The target, a NusB/RsmB/TIM44 domain-containing protein from unclassified Pelagibacteraceae: MLNLNRNTRLFFFQYIFQREYSTDFELDEFIAKNIKKRPFNKRKLKSLYDSFEINNQMIKNLLSPDVLKKTNKISIFLIYAFFSEFLLDKEKKNILMGEYIKLSKDFLTNDEVKYFNFLLDDIAQKAP

The starting binder, a nanobody (VHH): QVQLVESGGGVVQPGRSLRLSCAASGFDVSNSGMGWYRQAPGKQRELVARIGNIIDSTNYADSVKGRFTISRDNSKNTMYLQMNSLKPEDTAVYYCAARVLISRSKVKTYWGQGTQVTVSS

Co-folded model of the target and the binder:
Amino acid sequence: MLNLNRNTRLFFFQYIFQREYSTDFELDEFIAKNIKKRPFNKRKLKSLYDSFEINNQMIKNLLSPDVLKKTNKISIFLIYAFFSEFLLDKEKKNILMGEYIKLSKDFLTNDEVKYFNFLLDDIAQKAP
Amino acid sequence: QVQLVESGGGVVQPGRSLRLSCAASGFDVSNSGMGWYRQAPGKQRELVARIGNIIDSTNYADSVKGRFTISRDNSKNTMYLQMNSLKPEDTAVYYCAARVLISRSKVKTYWGQGTQVTVSS
Repeated sequence: MLNLNRNTRLFFFQYIFQREYSTDFELDEFIAKNIKKRPFNKRKLKSLYDSFEINNQMIKNLLSPDVLKKTNKISIFLIYAFFSEFLLDKEKKNILMGEYIKLSKDFLTNDEVKYFNFLLDDIAQKAP
Repeated sequence: QVQLVESGGGVVQPGRSLRLSCAASGFDVSNSGMGWYRQAPGKQRELVARIGNIIDSTNYADSVKGRFTISRDNSKNTMYLQMNSLKPEDTAVYYCAARVLISRSKVKTYWGQGTQVTVSS
């Protein structure tokens, strides 16, 4: 199978990153810039975007100020991506943790991946 | 209703400091990417500083780096711009802006009315 879900998660992670660092950034513009780079599921991306926009404050509160300050920024963005998807289908927690840990290995060192895994598990236990 | 109200502008001598405030209502400032823009007479509005809402990342125009500091006080629902070592070229109307979630996944940018900063010797 093509890696449609992985590519969609990768684009969603990149969207979150770019949104943090840009003042003039829209989902439709992001899709237009990226639609020809790799196959992805546009409907899934919009669902993840919707979840993120609705839930990002709750996700931030689960992280605590100390974690937000001290944790690798890439890990923080991946946590937001994970929880945005997790909140759409909480029954898939373990599957999604595995998928985001695999994705994280493209960006994080082994030690950073271990800490990322710890944070995902810790925050998932705290989530309502 | 979403509203942004700037204050703290005025006339100051070069080298002095001002602190601008952007009081927000109708949304929590902690949930929005926000920024300060300025417009001098006859010029286009330009970004001065911005702050993200995920990790509170900040970016500054090159002309203000090291002199200006953007910040947010969530308890007062207010964004600030601390402007140190002011120069005549900083003279402008300063606007705050926020990207606010207004419905399920629709985001809109809101602007304040502006506050005048004049730096003259």

The site was mostly helical, with a loop running from target Ser22 to Glu26. The binder's second complementarity-determining region (CDR2) lay around target Glu20, CDR1 sat by target Gln57, and CDR3 reached toward target Tyr49 and Glu53. Residues are numbered sequentially along each chain, not by an antibody scheme.

All structures and changes in binding described here were computed, and none was measured. Each trial was made from the best design so far, called the working design, and compared with it.

## Trial 1: I54L

With I54L in place, the nanobody was predicted to bind far better. In CDR2, Ile54 had rested against target Glu20, Phe52, Phe77 and Tyr80. Leucine kept these contacts, reached target Asn56 and added a backbone hydrogen bond to target Tyr80. Binder Asn53 and Arg99 gained hydrogen bonds to target Arg19 and Tyr15, respectively, while those from binder Ser30 to target Gln57 and from binder Ser57 to the target Glu20 backbone were lost.

Leucine branches one carbon farther from the backbone than isoleucine, which may have let the loop settle better into this aromatic pocket. I54L was carried forward.

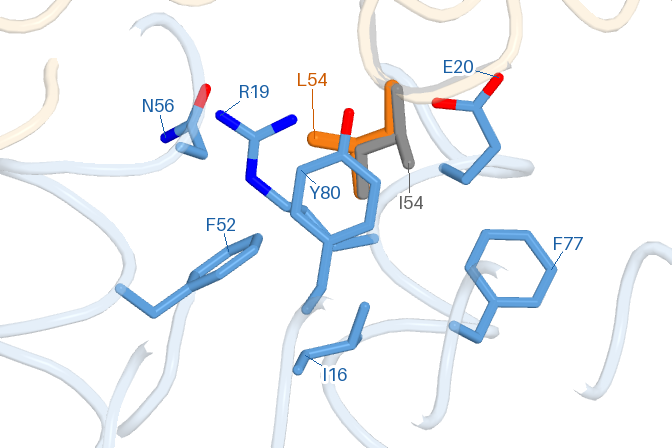
I54L beside target Glu20, Phe52, Asn56, Phe77 and Tyr80, with the old side chain gray, the new one orange and target residues blue. Throughout, dashed lines are the polar contacts of just the one model drawn; the description keeps to bonds found in a majority of the models.

## Trial 2: N53S+I55L+R99N

For N53S+I55L+R99N, predicted binding deteriorated sharply. In CDR2, Ser53 lacked asparagine's hydrogen bonds to target Arg19 and Asn56, whereas Leu55 touched the same residues as isoleucine had. In CDR3, Arg99 had formed a salt bridge with target Glu53 and hydrogen bonds to target Tyr15 and the Phe25 backbone. The shorter, neutral Asn99 bonded only to the backbone of target Thr23.

The lost polar contacts offered a likely explanation, although the trial could not apportion blame among the substitutions. None was kept.

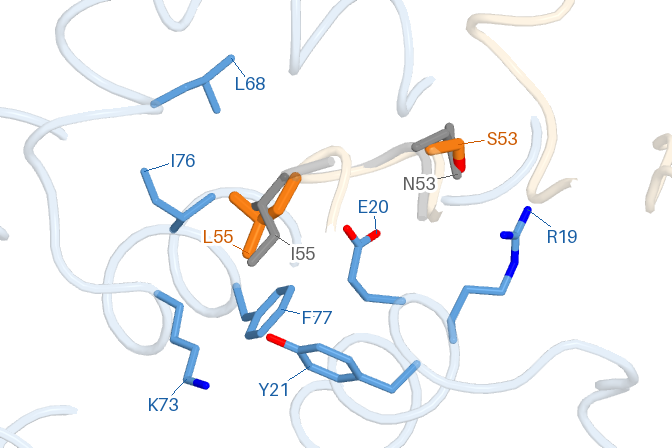
I55L and N53S with target Arg19, Glu20, Lys73, Ile76 and Phe77.

## Trial 3: G52Y+L54R+R99I

Swapping in G52Y+L54R+R99I gave a much weaker predicted binder. The variant could not be placed reliably on the target, so its contacts were unknown. Tyrosine may have been too bulky where binder Gly52 had grazed target Glu20. Arginine at binder position 54 would have brought a charge to the aromatic pocket, and isoleucine at 99 could not reproduce arginine's polar bonds. Any of these might have contributed, and the working design stayed as it was.

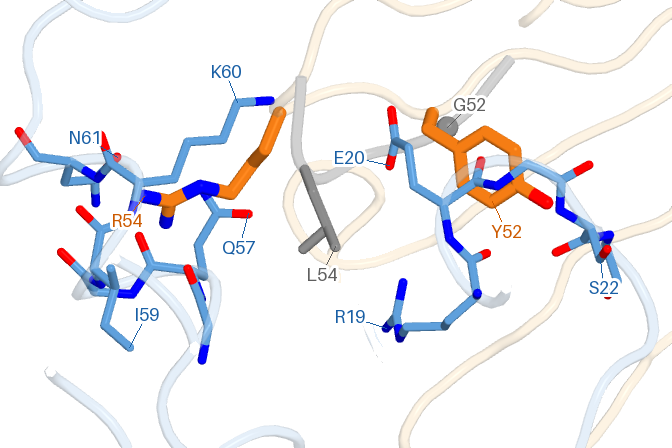
L54R and G52Y laid onto the earlier design's pose, near target Arg19, Glu20, Tyr21, Asn56 and Lys60.

## Trial 4: S105G

With S105G in place, the nanobody was expected to bind about as well as before. Ser105, in CDR3, had hydrogen-bonded to target Asp50 and, through its backbone, to target Tyr49. Glycine only brushed these residues, while binder Leu101 picked up a contact with target Ile54. Surface hydrogen bonds often yield little because water can supply them too, which may have applied here. Serine was retained.

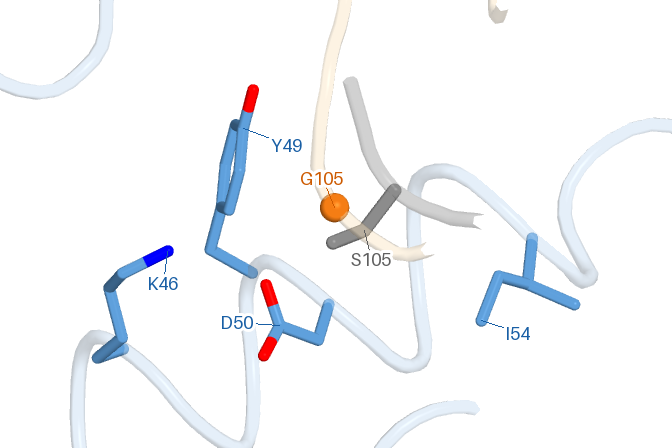
S105G with target Lys46, Tyr49, Asp50 and Ile54.

## Trial 5: R104I

For R104I, modelled binding remained essentially unchanged. Arg104 in CDR3 had leaned on target Ile54, and the new isoleucine scarcely reached it. Neither that contact nor the positive charge appeared to matter much, and the substitution was not adopted.

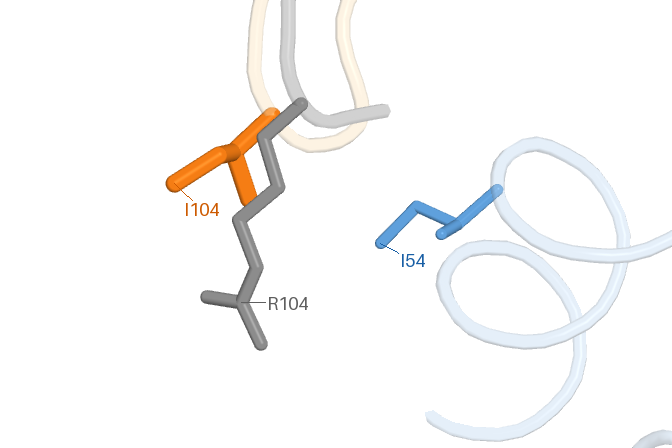
R104I beside target Ile54.

## Trial 6: V107S

Introducing V107S made the nanobody a stronger binder in the prediction. Val107 in CDR3 had lain against target Glu53, whereas serine formed a hydrogen bond to target Tyr49. That tyrosine also gained a hydrogen bond from binder Arg99 and packing from binder Leu101. Elsewhere, binder Asn31 traded its contact with target Gln57 for a backbone hydrogen bond to target Arg19, and binder Arg104 lost its packing against target Ile54.

A small hydroxyl-bearing side chain probably suited these polar neighbours better than valine's methyl groups. V107S joined I54L in the working design.

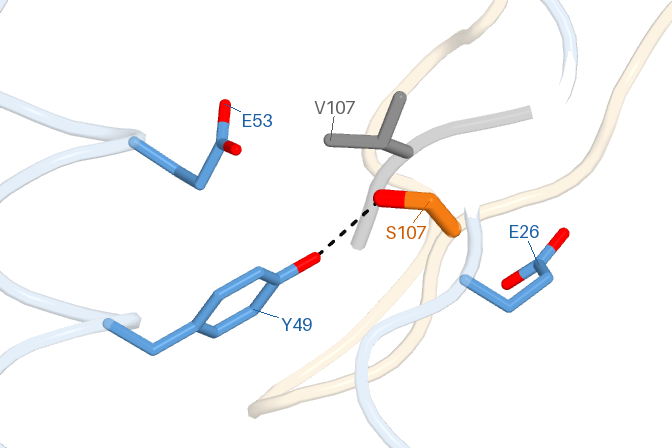
V107S with target Glu26, Tyr49 and Glu53.

## Trial 7: G52H+L54I+I55N

With G52H+L54I+I55N in place, the nanobody was predicted to bind far worse. No dependable model of the complex emerged, so contacts could not explain the result. L54I reversed the favorable change of trial 1, histidine added bulk at binder position 52, and asparagine put a polar group where binder Ile55 had met target Ile76 and Phe77. Each could have disturbed the fit of CDR2, and all were discarded.

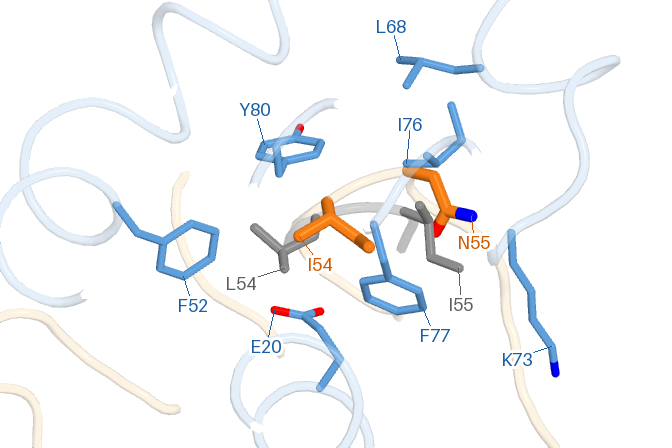
L54I and I55N with target Glu20, Phe52, Ile76, Phe77 and Tyr80.

## Trial 8: M34S

For M34S, computed binding stayed about level with the working design. Met34 in CDR1 had made only glancing contact with target Thr23, and serine did likewise. The position seemed to contribute little to the interface, and methionine remained.

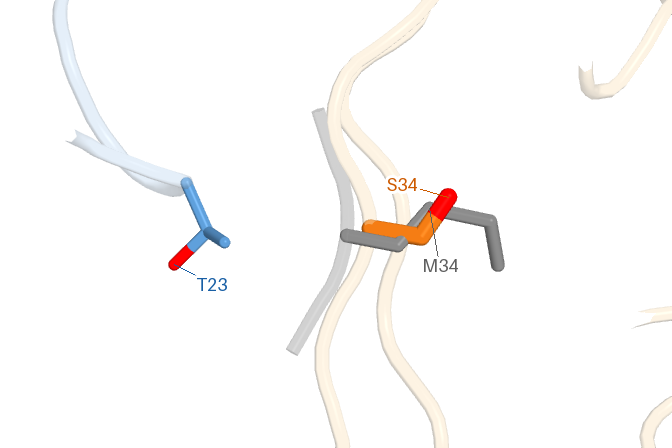
M34S near target Thr23.

## Trial 9: R50H+S57D+L101Y

Swapping in R50H+S57D+L101Y produced a stronger predicted binder. In CDR2, His50 kept arginine's hydrogen bond to the target Glu20 backbone, bonded to the backbone of target Thr23 in place of Tyr21, and added packing against target Ser22. Binder Asp57 gave up serine's side-chain bonding to target Glu20 but gained a hydrogen bond to target Tyr21 and a salt bridge with target Lys73.

In CDR3, Leu101 had touched target Tyr49 and Glu53. Tyrosine extended that footprint to target Asp50 and Ile54 and hydrogen-bonded to the aspartate. A closer fit to the target loop, charge pairing and broader packing could each have helped, but no substitution was tested alone. All three were carried forward.

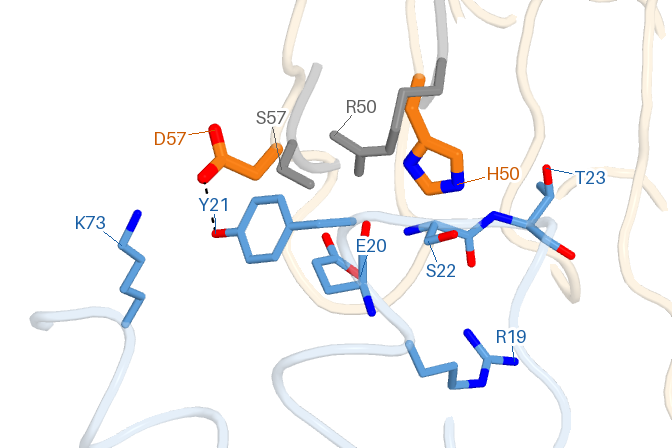
R50H and S57D with target Glu20, Tyr21, Ser22, Thr23 and Lys73.

## Trial 10: N53L

With N53L in place, the nanobody was expected to bind much more weakly. The backbone at this CDR2 position still bonded to target Glu20, Gln57 and Lys60, but the side-chain hydrogen bonds to target Arg19 and Asn56 vanished. Leucine is close to asparagine in size and has no amide, so the loss pointed to a need for polar chemistry here. Binder Asn53 was retained.

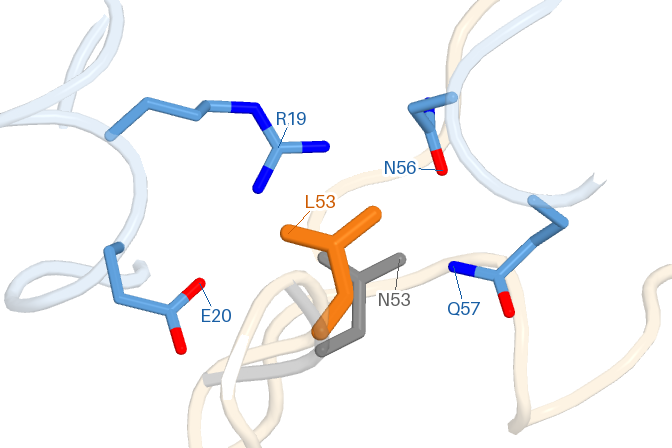
N53L with target Arg19, Glu20, Asn56 and Gln57.

## Trial 11: D56I

For D56I, predicted binding deteriorated. Asp56 in CDR2 had formed a salt bridge with target Lys60. Isoleucine kept the backbone hydrogen bond to target Glu20 and lay against the lysine, but could not pair with its charge. Binder Arg72 no longer sat close to that like-charged lysine, and binder Arg99 gained a hydrogen bond to target Tyr49, yet these changes apparently did not make up for the salt bridge. Aspartate stayed.

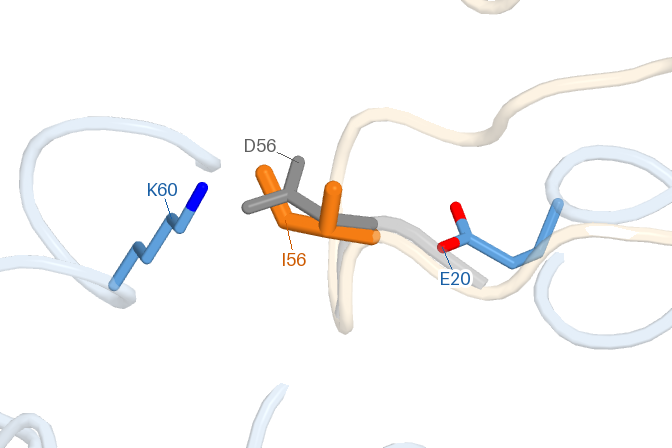
D56I with target Glu20 and Lys60.

## Trial 12: S105G

Introducing S105G into the updated working design left predicted binding about the same. Binder Ser105 had by now been packing against target Lys46 and Tyr49 and hydrogen-bonding to target Asp50. Glycine kept only the backbone bond to that aspartate.

Binder Arg99 also lost its hydrogen bond to target Tyr15 and its salt bridge with target Glu53, perhaps offset by no longer lying near the positive charge of target Arg19. As in trial 4, visible contacts disappeared at little computed cost. The substitution was not kept.

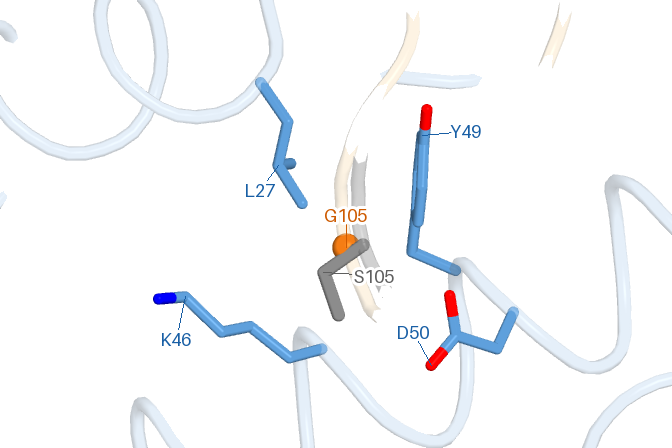
S105G with target Leu27, Lys46, Tyr49 and Asp50.

## Trial 13: N53G

With N53G in place, the nanobody was predicted to bind worse. Glycine preserved backbone hydrogen bonds to target Glu20 and Lys60 but lost the bonds to target Arg19, Asn56 and Gln57. Among other shifts, binder Leu54 gained packing against target Arg19, and binder Arg99 lost its salt bridge with target Glu53.

The penalty was smaller than for N53L. One reading was that both variants paid for the missing amide, while leucine also pressed a nonpolar group among polar neighbours. The working design kept asparagine.

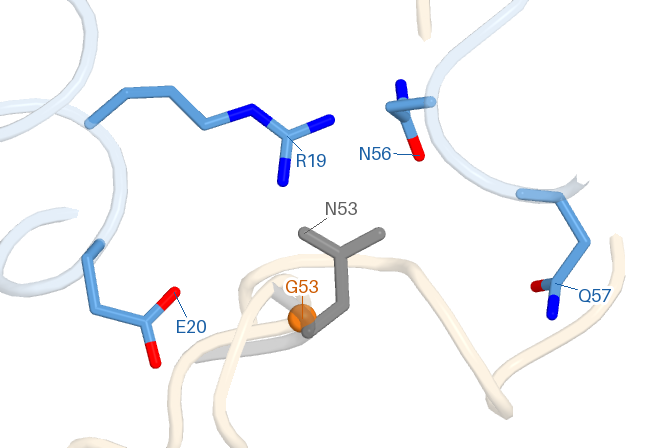
N53G with target Arg19, Glu20, Asn56 and Gln57.

## Trial 14: R104H

For R104H, modelled binding showed no real change. Binder Arg104 now only skimmed target Asp50, as did the histidine that replaced it. Together with R104I, this suggested a tolerant position at the edge of the interface. Arginine was left in place.

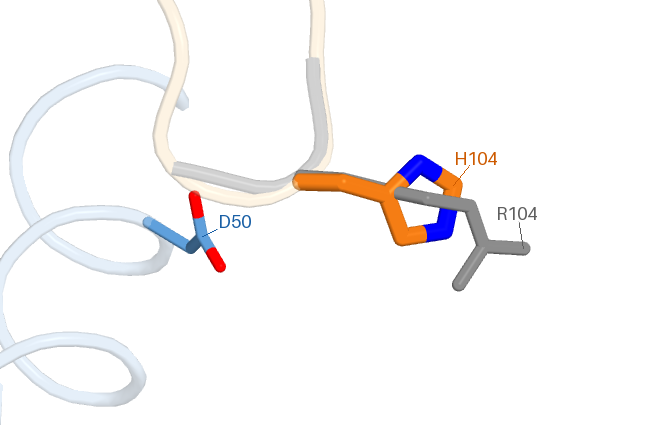
R104H near target Asp50.

## Trial 15: N31T

Swapping in N31T gave a nanobody expected to bind much like the working design. Asn31 in CDR1 had been in marginal contact with target Arg19 and Gln57. Threonine made a backbone hydrogen bond to that arginine, while binder Asn53 lost its backbone bond to target Gln57. The changes may have cancelled, or both may have been minor. N31T was not adopted.

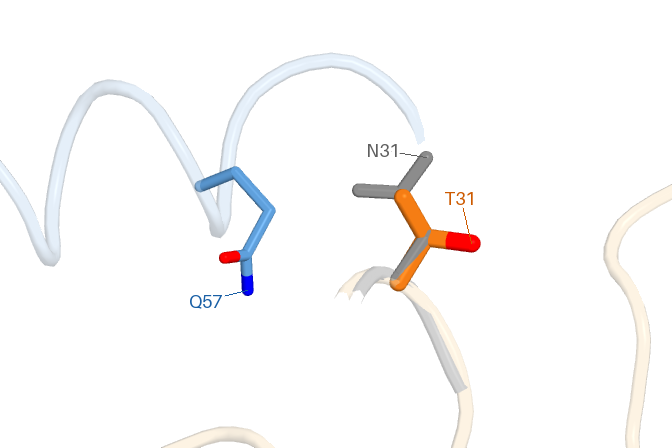
N31T beside target Gln57.

## The resulting design and what the target favored

The best design overall carried R50H+I54L+S57D+L101Y+V107S. It was predicted to bind far better than the starting nanobody, and its interface was modelled with confidence.

Its sequence: QVQLVESGGGVVQPGRSLRLSCAASGFDVSNSGMGWYRQAPGKQRELVAHIGNLIDDTNYADSVKGRFTISRDNSKNTMYLQMNSLKPEDTAVYYCAARVYISRSKSKTYWGQGTQVTVSS

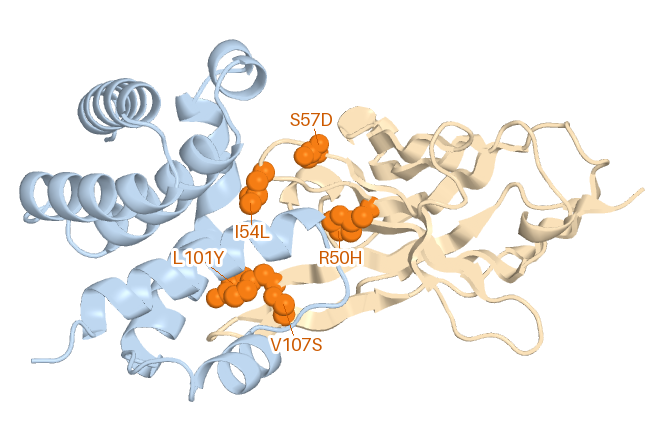
The whole final complex, with the target pale blue, the binder pale orange and side chains that differ from the start shown as orange spheres.

The predictions favored an interface built on CDR2, with the backbone of binder residues 53 to 57 hydrogen-bonding to target Glu20. Single substitutions gave the clearest preferences: asparagine at binder position 53 to bond with target Arg19 and Asn56, leucine at 54 to fit against target Phe52, Phe77 and Tyr80, and aspartate at 56 to pair with target Lys60. In CDR3, they favored a small, polar serine at 107 beside target Tyr49.

Binder His50 against the target loop, Asp57 opposite target Lys73 and Tyr101 across the helix bearing target Asp50 were favored as a set. The case for keeping the binder's tiny Gly52, hydrophobic Ile55 and long, charged Arg99 was less direct, since they were replaced only in combinations. Binder positions 31, 34, 104 and 105 tolerated the substitutions tried.

The predictions argued against removing the amide at binder position 53, returning to isoleucine at 54 or trading the negative charge at 56 for a hydrophobic group. More tentatively, they disfavored bulk at 52 and a charge in the aromatic pocket around 54.